The target is a leucine-rich repeat domain-containing protein from Archaea.

Target sequence: MSNYINYISLPENIGEMEGLCKLFMQNNQLESFPDSISQLRSLRAIGLQNNRLREFPECIQHLNLTYANLSGNPIKKYPNKLE

Starting minibinder sequence: LLIDDEHVDRIVDFIAENGIRKFESNPILNPDAESRRRYRSLSEEEKDELYRELGRRLRRRLRERGVRPISIEAKPNILRIEVDPRRSRRRRRR

A model of the two together, with the target as the first chain:
Amino acid sequence: MSNYINYISLPENIGEMEGLCKLFMQNNQLESFPDSISQLRSLRAIGLQNNRLREFPECIQHLNLTYANLSGNPIKKYPNKLE
Amino acid sequence: LLIDDEHVDRIVDFIAENGIRKFESNPILNPDAESRRRYRSLSEEEKDELYRELGRRLRRRLRERGVRPISIEAKPNILRIEVDPRRSRRRRRR
């Protein structure tokens, strides 16, 4: 069960959590990630749906993820419905 | 073209380098003003073809990276990619 505290950002030192294997932060207000995310070598799953990310988070590019969900973020694209 | 091949490559690289089995996102089309205007003028049939073409490009590029897609769903509101883990696995030694 997720804790929905409306996070706007993650701690800059989150990369120090070396044993973290799953990070589910869906339904928050995240706009960016700290660069230290790239240090989470044990991370296998990340859920980021329904946040405020405007760009693909490059810090997760070279991890060992088997699951990633970025839906519901305003990453550079056309709106879902044209107005 | 309305499809941004740089974004296609970014998704493909992300999947291949991580060993992703299931990926979900919104489809990423070229966001510039000309592409958005062109998109607005498409018929529904032309929009359907656009997303089928996006799916074809993703499938081709995944295969070029040694990744075998099981399914690719590309629609206005969702991009969902599922990959066969036996072909997309990193070569790891125990």

Every structure and every effect on binding described here is a computational prediction, not a measurement.

Our first trial makes three mutations in the binder: D13I, N18L and I20F. In the first helix, Asp13 only grazes the target's Gln61, while Asn18 hydrogen-bonds to the target's backbone at Ile60, Gln61, Leu63, Asn64 and Leu65. In the following loop, Ile20 rests against the target's Leu65, Thr66 and Tyr67.

The complex with this variant is predicted to be far less tight than the starting one, and no reliable pose emerges. Leucine cannot make the side-chain hydrogen bonds of asparagine, so N18L is a plausible cause, though the three mutations are not separated.

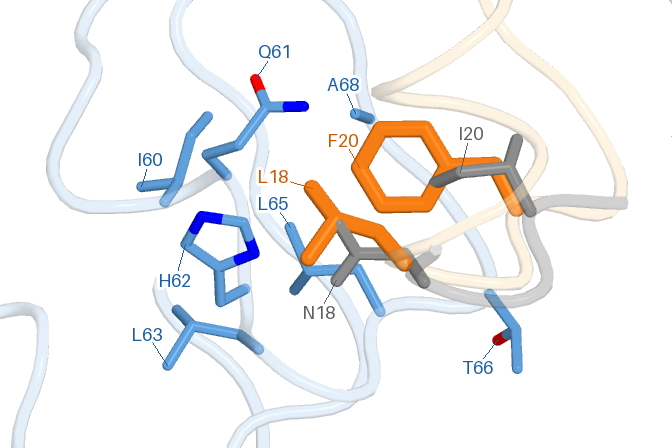
N18L and I20F laid onto the earlier pose near target Ile60, Leu65 and Thr66, with old side chains gray, new ones orange and target residues blue. Each close-up shows one of several predicted models, with close polar atoms joined by dashes; the discussion ignores those that don't recur across predictions.

Trial 2 tries R21F, N30S and R37L. The binder's Arg21, in a loop, lies against target Thr66, and their backbones are hydrogen-bonded. Asn30, in another loop, and Arg37, in the second helix, have no lasting target contact.

Modeling suggests that the binder loses much of its affinity, with no dependable placement on the target. Phenylalanine could in principle keep the backbone bond, so the contacts offer no clear explanation.

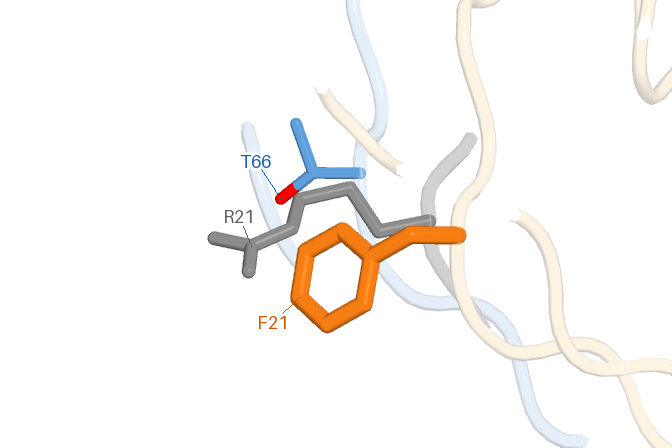
R21F beside target Thr66.

Trial 3 is a single mutation, I28E, at a binder loop residue that makes no steady contact with the target.

The prediction is a far worse binder, without a trustworthy pose. There is no lost contact to blame. Perhaps isoleucine helps hold the loop in shape, and a charged glutamate cannot take its place.

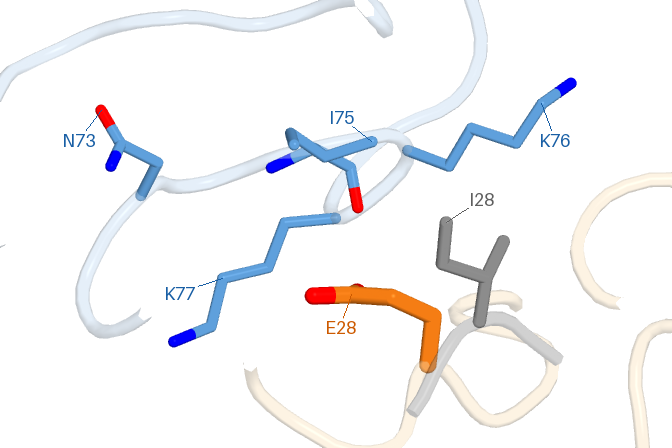
I28E with target Asn73, Ile75, Lys76 and Lys77.

Trial 4 combines R10K, L29I and P31M. Arg10, in the binder's first helix, leans on target Phe56. In the binder's loop, Leu29 has no stable contact and Pro31 just brushes target Lys76 and Lys77.

Carrying these mutations, the binder is expected to form a far weaker interaction, and its position is uncertain. Replacing a proline can loosen a loop, but we cannot tell which mutation matters.

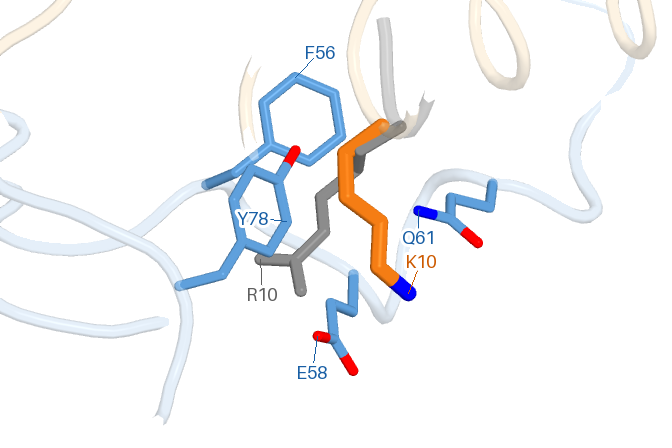
R10K with target Phe56, Glu58, Gln61 and Tyr78.

Trial 5 makes N26S. The binder's Asn26 sits just past its first strand and hydrogen-bonds to the backbone of target Gly72.

In this variant, the computed association is far weaker than in the starting design, with no convincing pose. Serine is also polar, but it is shorter and may not reach that backbone.

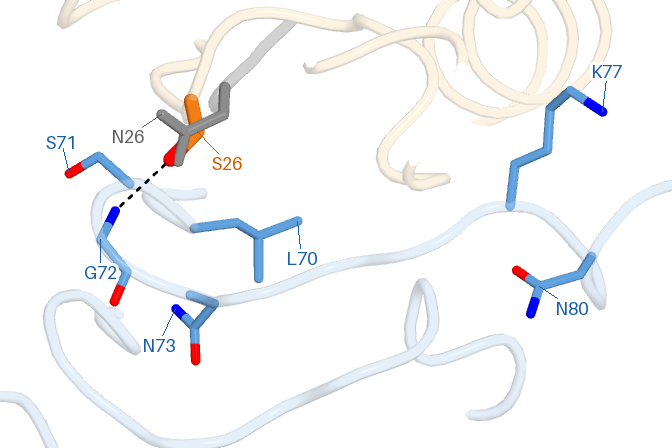
N26S near target Leu70, Ser71, Gly72 and Asn73.

Trial 6 brings E17Y, Y39M and I78K. Glu17, in the binder's first helix, hydrogen-bonds to target Gln61 and His62. Tyr39, in the second helix, has no steady contact, and Ile78, in the third strand, only skims target Ser71.

This complex is predicted to be tighter than the starting one, so all three mutations go forward as the best design so far. Tyr17 gives up the hydrogen bonds and packs against target His62, while Met39 and Lys78 make no lasting contact. Elsewhere, the binder's His7 now meets target Tyr78, its Ser25 gains a backbone hydrogen bond to target Ser71, and its Glu24 loses a hydrogen bond to target Asn69. An aromatic ring against histidine is a plausible benefit, but the credit belongs to the set.

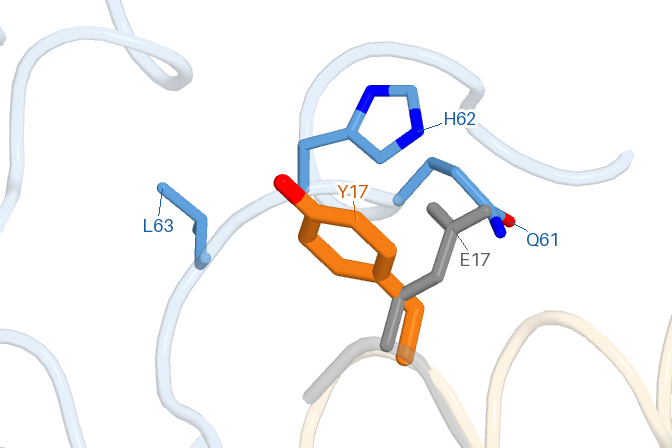
E17Y with target Gln61, His62 and Leu63.

Trial 7 tries D13T, N18Y and F23V. The binder's Asp13 now has no steady contact, and Asn18 still holds the target's backbone between Ile60 and Leu65. Phe23, on the binder's first strand, packs against target Ala68 and Leu70.

Modeling points to a large loss of affinity relative to the best design so far, and gives no reliable pose. Tyrosine is probably too bulky for the niche of Asn18, and valine covers less hydrophobic surface than phenylalanine. Either could be responsible.

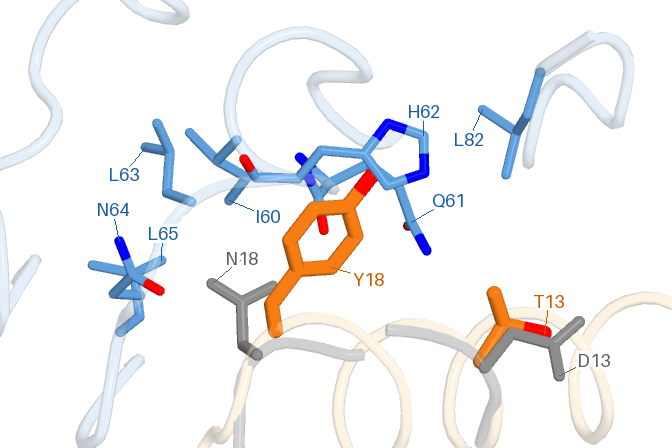
N18Y and D13T laid onto the earlier pose, near target Ile60, Gln61, Leu63 and Leu65.

Trial 8 returns to I28E, now on the best design so far, where the binder's Ile28 still has no lasting target contact.

We get a far worse predicted binder, again with no secure placement. The mutations adopted in trial 6 evidently do not offset whatever glutamate disturbs here.

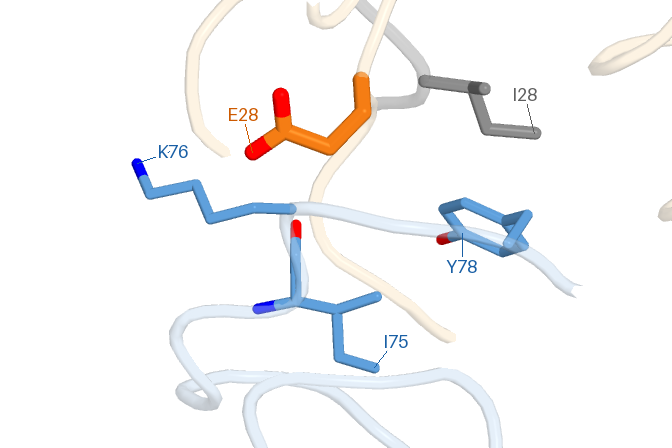
I28E with target Ile75, Lys76 and Tyr78.

Trial 9 makes R10K, F14W and E24K. The binder's Arg10 now hydrogen-bonds to target Gln61 and the backbone of Pro79, and also touches Tyr78 and Leu82. Phe14, a helical turn away, nestles among target Phe56, Ile60, Gln61, Leu65 and Ala68. Glu24, on the first strand, pairs its backbone with target Ala68 and Leu70 and rests on Asn69.

With these mutations, the modeled interaction is far weaker than that of the best design so far, and the pose is unresolved. Tryptophan may overfill the hollow around Phe14, although the charge reversal at binder position 24 or the lysine at 10 could also contribute.

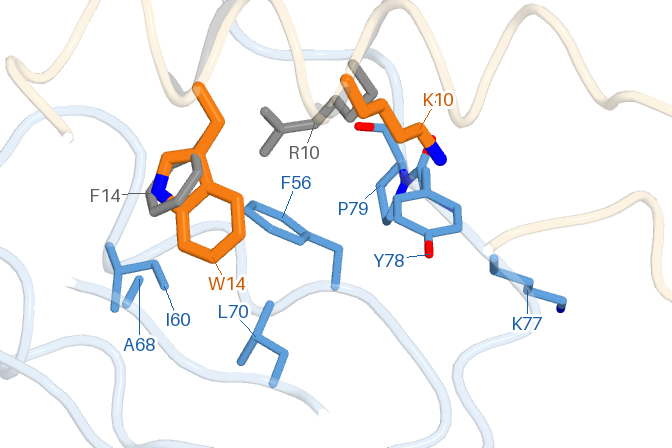
F14W and R10K laid onto the earlier pose, near target Phe56, Ile60, Ala68 and Tyr78.

Trial 10 combines Y17E, N18K and E24D. The binder's Tyr17 lies on target His62, Asn18 bonds to the neighboring target backbone, and Glu24 pairs with target Ala68 and Leu70.

In this variant, binding is predicted to be far weaker, and no credible pose appears. Glutamate at position 17 was compatible with a pose in the starting design, so suspicion falls more on N18K. A long, charged lysine is unlikely to mimic a compact amide that both donates and accepts hydrogen bonds.

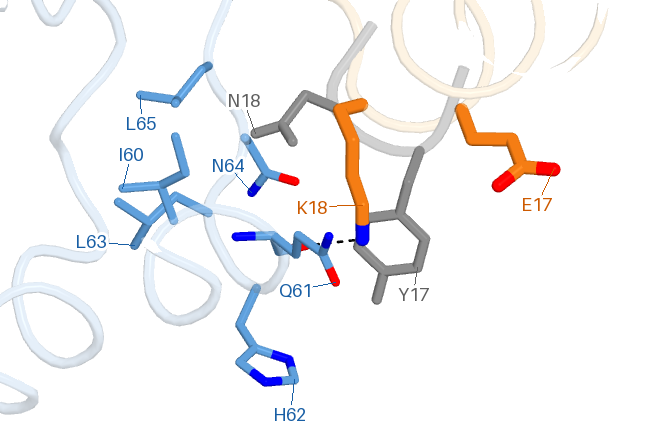
N18K and Y17E beside the target stretch from Ile60 to Leu65.

Trial 11 tries E6I, R21Q and S25G. Glu6, in the binder's first helix, grazes target Asn80. Arg21 pairs with and packs against target Thr66, and Ser25, in the first strand, has its backbone bond to target Ser71.

The computed complex is far less tight than with the best design so far, and its geometry is uncertain. Glycine may make the strand too flexible to pair well. This is also another setback involving Arg21, though again in company.

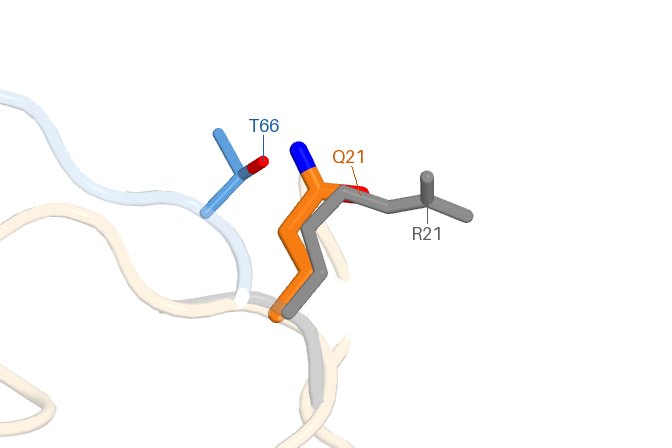
R21Q laid onto the earlier pose, beside target Thr66.

Trial 12 makes R10Q, Y17W and K22R. The binder's Arg10 reaches target Gln61, Tyr78, Pro79 and Leu82, and Tyr17 lies on target His62. Lys22, in the first strand, pairs its backbone with target Thr66 and Ala68 and packs against Tyr67.

Modeling suggests that the binder retains about the same affinity, and the best design so far stays unchanged. Gln10 keeps the hydrogen bond to target Gln61 and the packing on Tyr78, though not the other contacts. Trp17 and Arg22 do what their predecessors did, and the binder's Glu24 regains its hydrogen bond to target Asn69. These positions seem to accept side chains that preserve their main contacts, although opposing effects could be canceling.

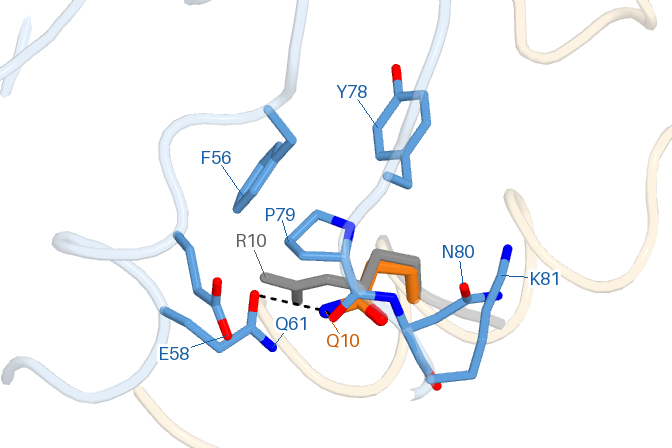
R10Q with target Phe56, Glu58, Gln61, Tyr78 and Pro79.

Trial 13 changes three consecutive residues of the binder's first strand: K22P, F23E and E24M. Lys22 and Glu24 pair with the target's backbone at Thr66, Ala68 and Leu70, and Phe23 covers target Ala68 and Leu70.

The forecast is a far worse binder, with no reliable pose. Proline lacks the backbone NH used in strand pairing, and glutamate at position 23 would put a charge against hydrophobic surface. Both are likely liabilities, though neither is isolated.

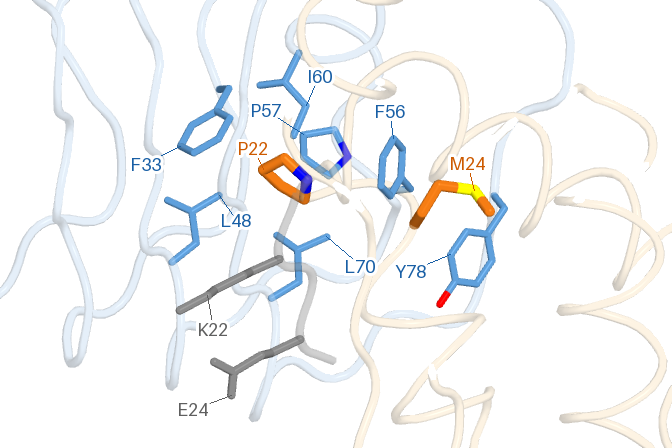
K22P and E24M laid onto the earlier pose, with target residues including Phe56, Ile60 and Leu70.

Trial 14 is V83A, in the binder's third strand, where valine makes no steady contact with the target.

Carrying V83A, the binder forms a predicted interaction that roughly matches that of the best design so far, and the mutation is not kept. Ala83 makes no contact either, and the binder's Arg21 stops packing against target Thr66. That packing, at least, appears dispensable.

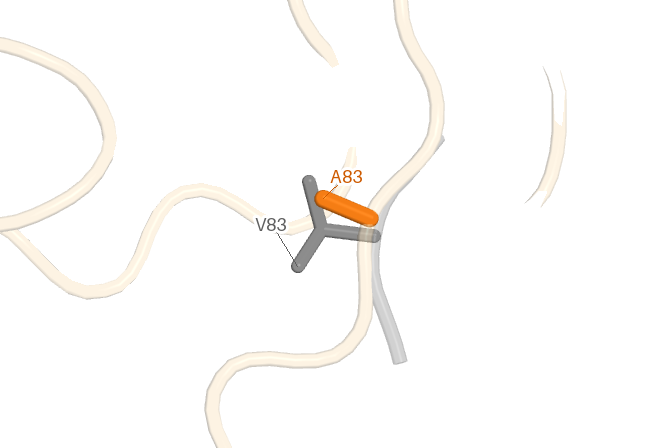
V83A, with no target residue close enough to be drawn.

Trial 15 combines E6Q, F14Y and E24K. The binder's Glu6 brushes target Asn80, Phe14 sits in the largely hydrophobic hollow by target Phe56, Ile60 and Leu65, and Glu24 lies along the paired strand against target Asn69.

In this variant, the modeled association is far weaker, with no dependable pose. Tyrosine's hydroxyl may be hard to bury in that hollow. But E24K accompanies both substitutions of Phe14, so it could equally explain both results.

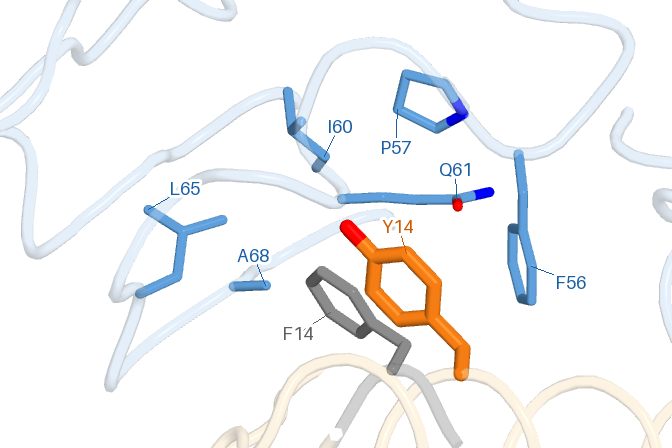
F14Y among target Phe56, Ile60, Gln61, Leu65 and Ala68.

Trial 16 makes L1Q, at the very start of the binder, where leucine has no lasting target contact.

The complex with the L1Q variant is predicted to be tighter, and this becomes the best design so far. Gln1 makes no steady contact either, so the interface does not explain the gain. A polar residue may simply suit a chain end better.

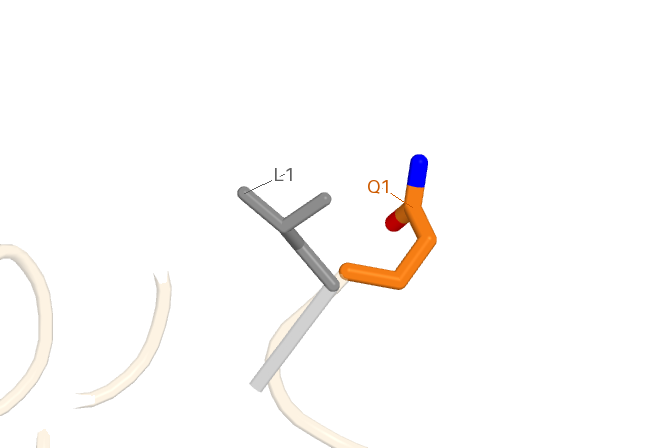
L1Q, with no target residue near enough to be shown.

Trial 17 tries E24D alone. The binder's Glu24 pairs its backbone with target Ala68 and Leu70 and packs against Asn69.

Modeling indicates roughly unchanged affinity, so we keep glutamate. Asp24 preserves those contacts, while the binder's Arg21 loses its packing on target Thr66. A shorter acidic side chain seems sufficient, which makes N18K a stronger suspect for trial 10.

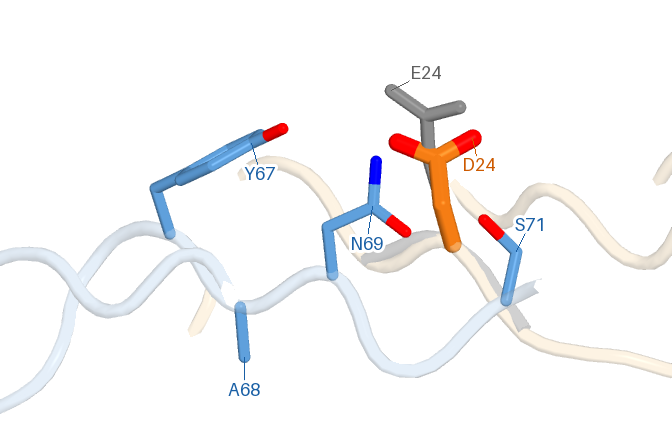
E24D with target Tyr67, Ala68, Asn69 and Ser71.

Trial 18 brings I11P, R21S and E24S. Ile11, in the binder's first helix, packs against target Phe56 and Tyr78. Arg21 and Glu24 make backbone bonds to the target, the former at Thr66 and the latter at Ala68 and Leu70.

The computed result is a far worse binder that has no settled pose. Proline probably disrupts the helix that carries Phe14 and Asn18, though the two serines may add to the damage.

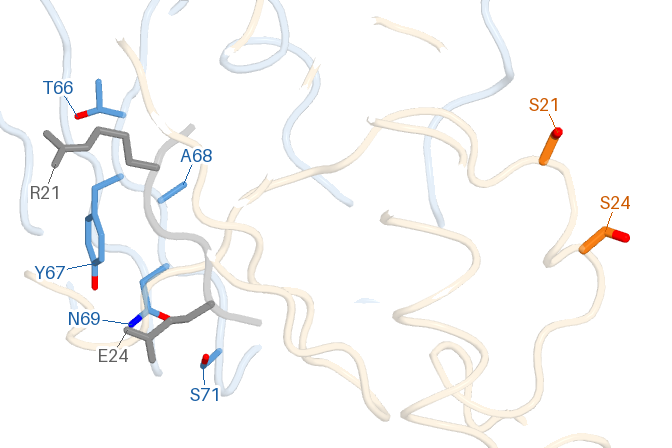
E24S and R21S laid onto the earlier pose, along target Thr66 to Asn69 and Ser71.

Trial 19 tests I28E on the best design so far, in which the binder's Ile28 lightly touches target Tyr78.

Carrying I28E, the binder is predicted to interact far more weakly. This time there is a pose to inspect. Glu28 grazes target Ile75, the binder's Glu24 gains a hydrogen bond to target Asn69, and its Asn18 loses the bond to the backbone of target Asn64. These small shifts hardly account for so large a drop, and an effect on the binder's own loop remains a possibility.

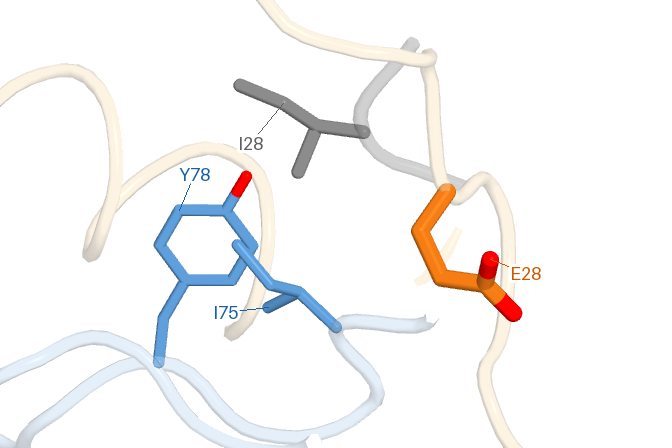
I28E with target Ile75 and Tyr78.

The overall best design is the one from trial 16, carrying L1Q, E17Y, Y39M and I78K. It is predicted to bind far better than the starting design, with a confidently modeled interface.

Final sequence: QLIDDEHVDRIVDFIAYNGIRKFESNPILNPDAESRRRMRSLSEEEKDELYRELGRRLRRRLRERGVRPISIEAKPNKLRIEVDPRRSRRRRRR

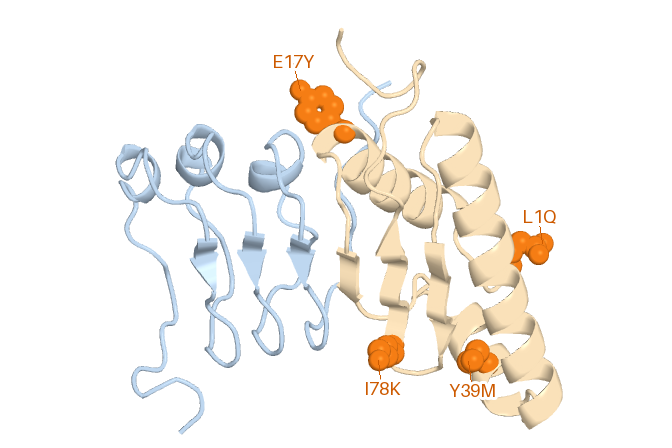
The whole final complex, with the target pale blue, the binder pale orange and the side chains that differ from the start as orange spheres.

So what does this target want? The predictions favor a binder that presents a helix and a strand together. On the helix, they favor phenylalanine at position 14 for the hollow around target Phe56, Ile60 and Leu65, and asparagine at 18 for the adjoining target backbone. The binder's His7 and Ile11 cover target Tyr78, with Ile11 also touching Phe56. An aromatic residue at 17 suits target His62. Arginine at 10 forms a salt bridge with target Glu58 in the final model, although glutamine is tolerated in one combination.

Along the strand and its flanks, the predictions favor unbroken backbone bonding from binder positions 21, 22, 24 and 25 to the target between Thr66 and Ser71. Hydrophobic Ile20 and Phe23 pack alongside, position 22 accommodates lysine or arginine, position 24 takes either acidic residue, and Asn26 reaches the backbone of target Gly72.

The clearest things to avoid are I28E and N26S, each of which sharply lowers predicted binding on its own. The models also argue against prolines in the helix or paired strand, and against replacing the binder's Phe14, Asn18, Arg21 or Phe23, though that evidence comes only from combined mutations.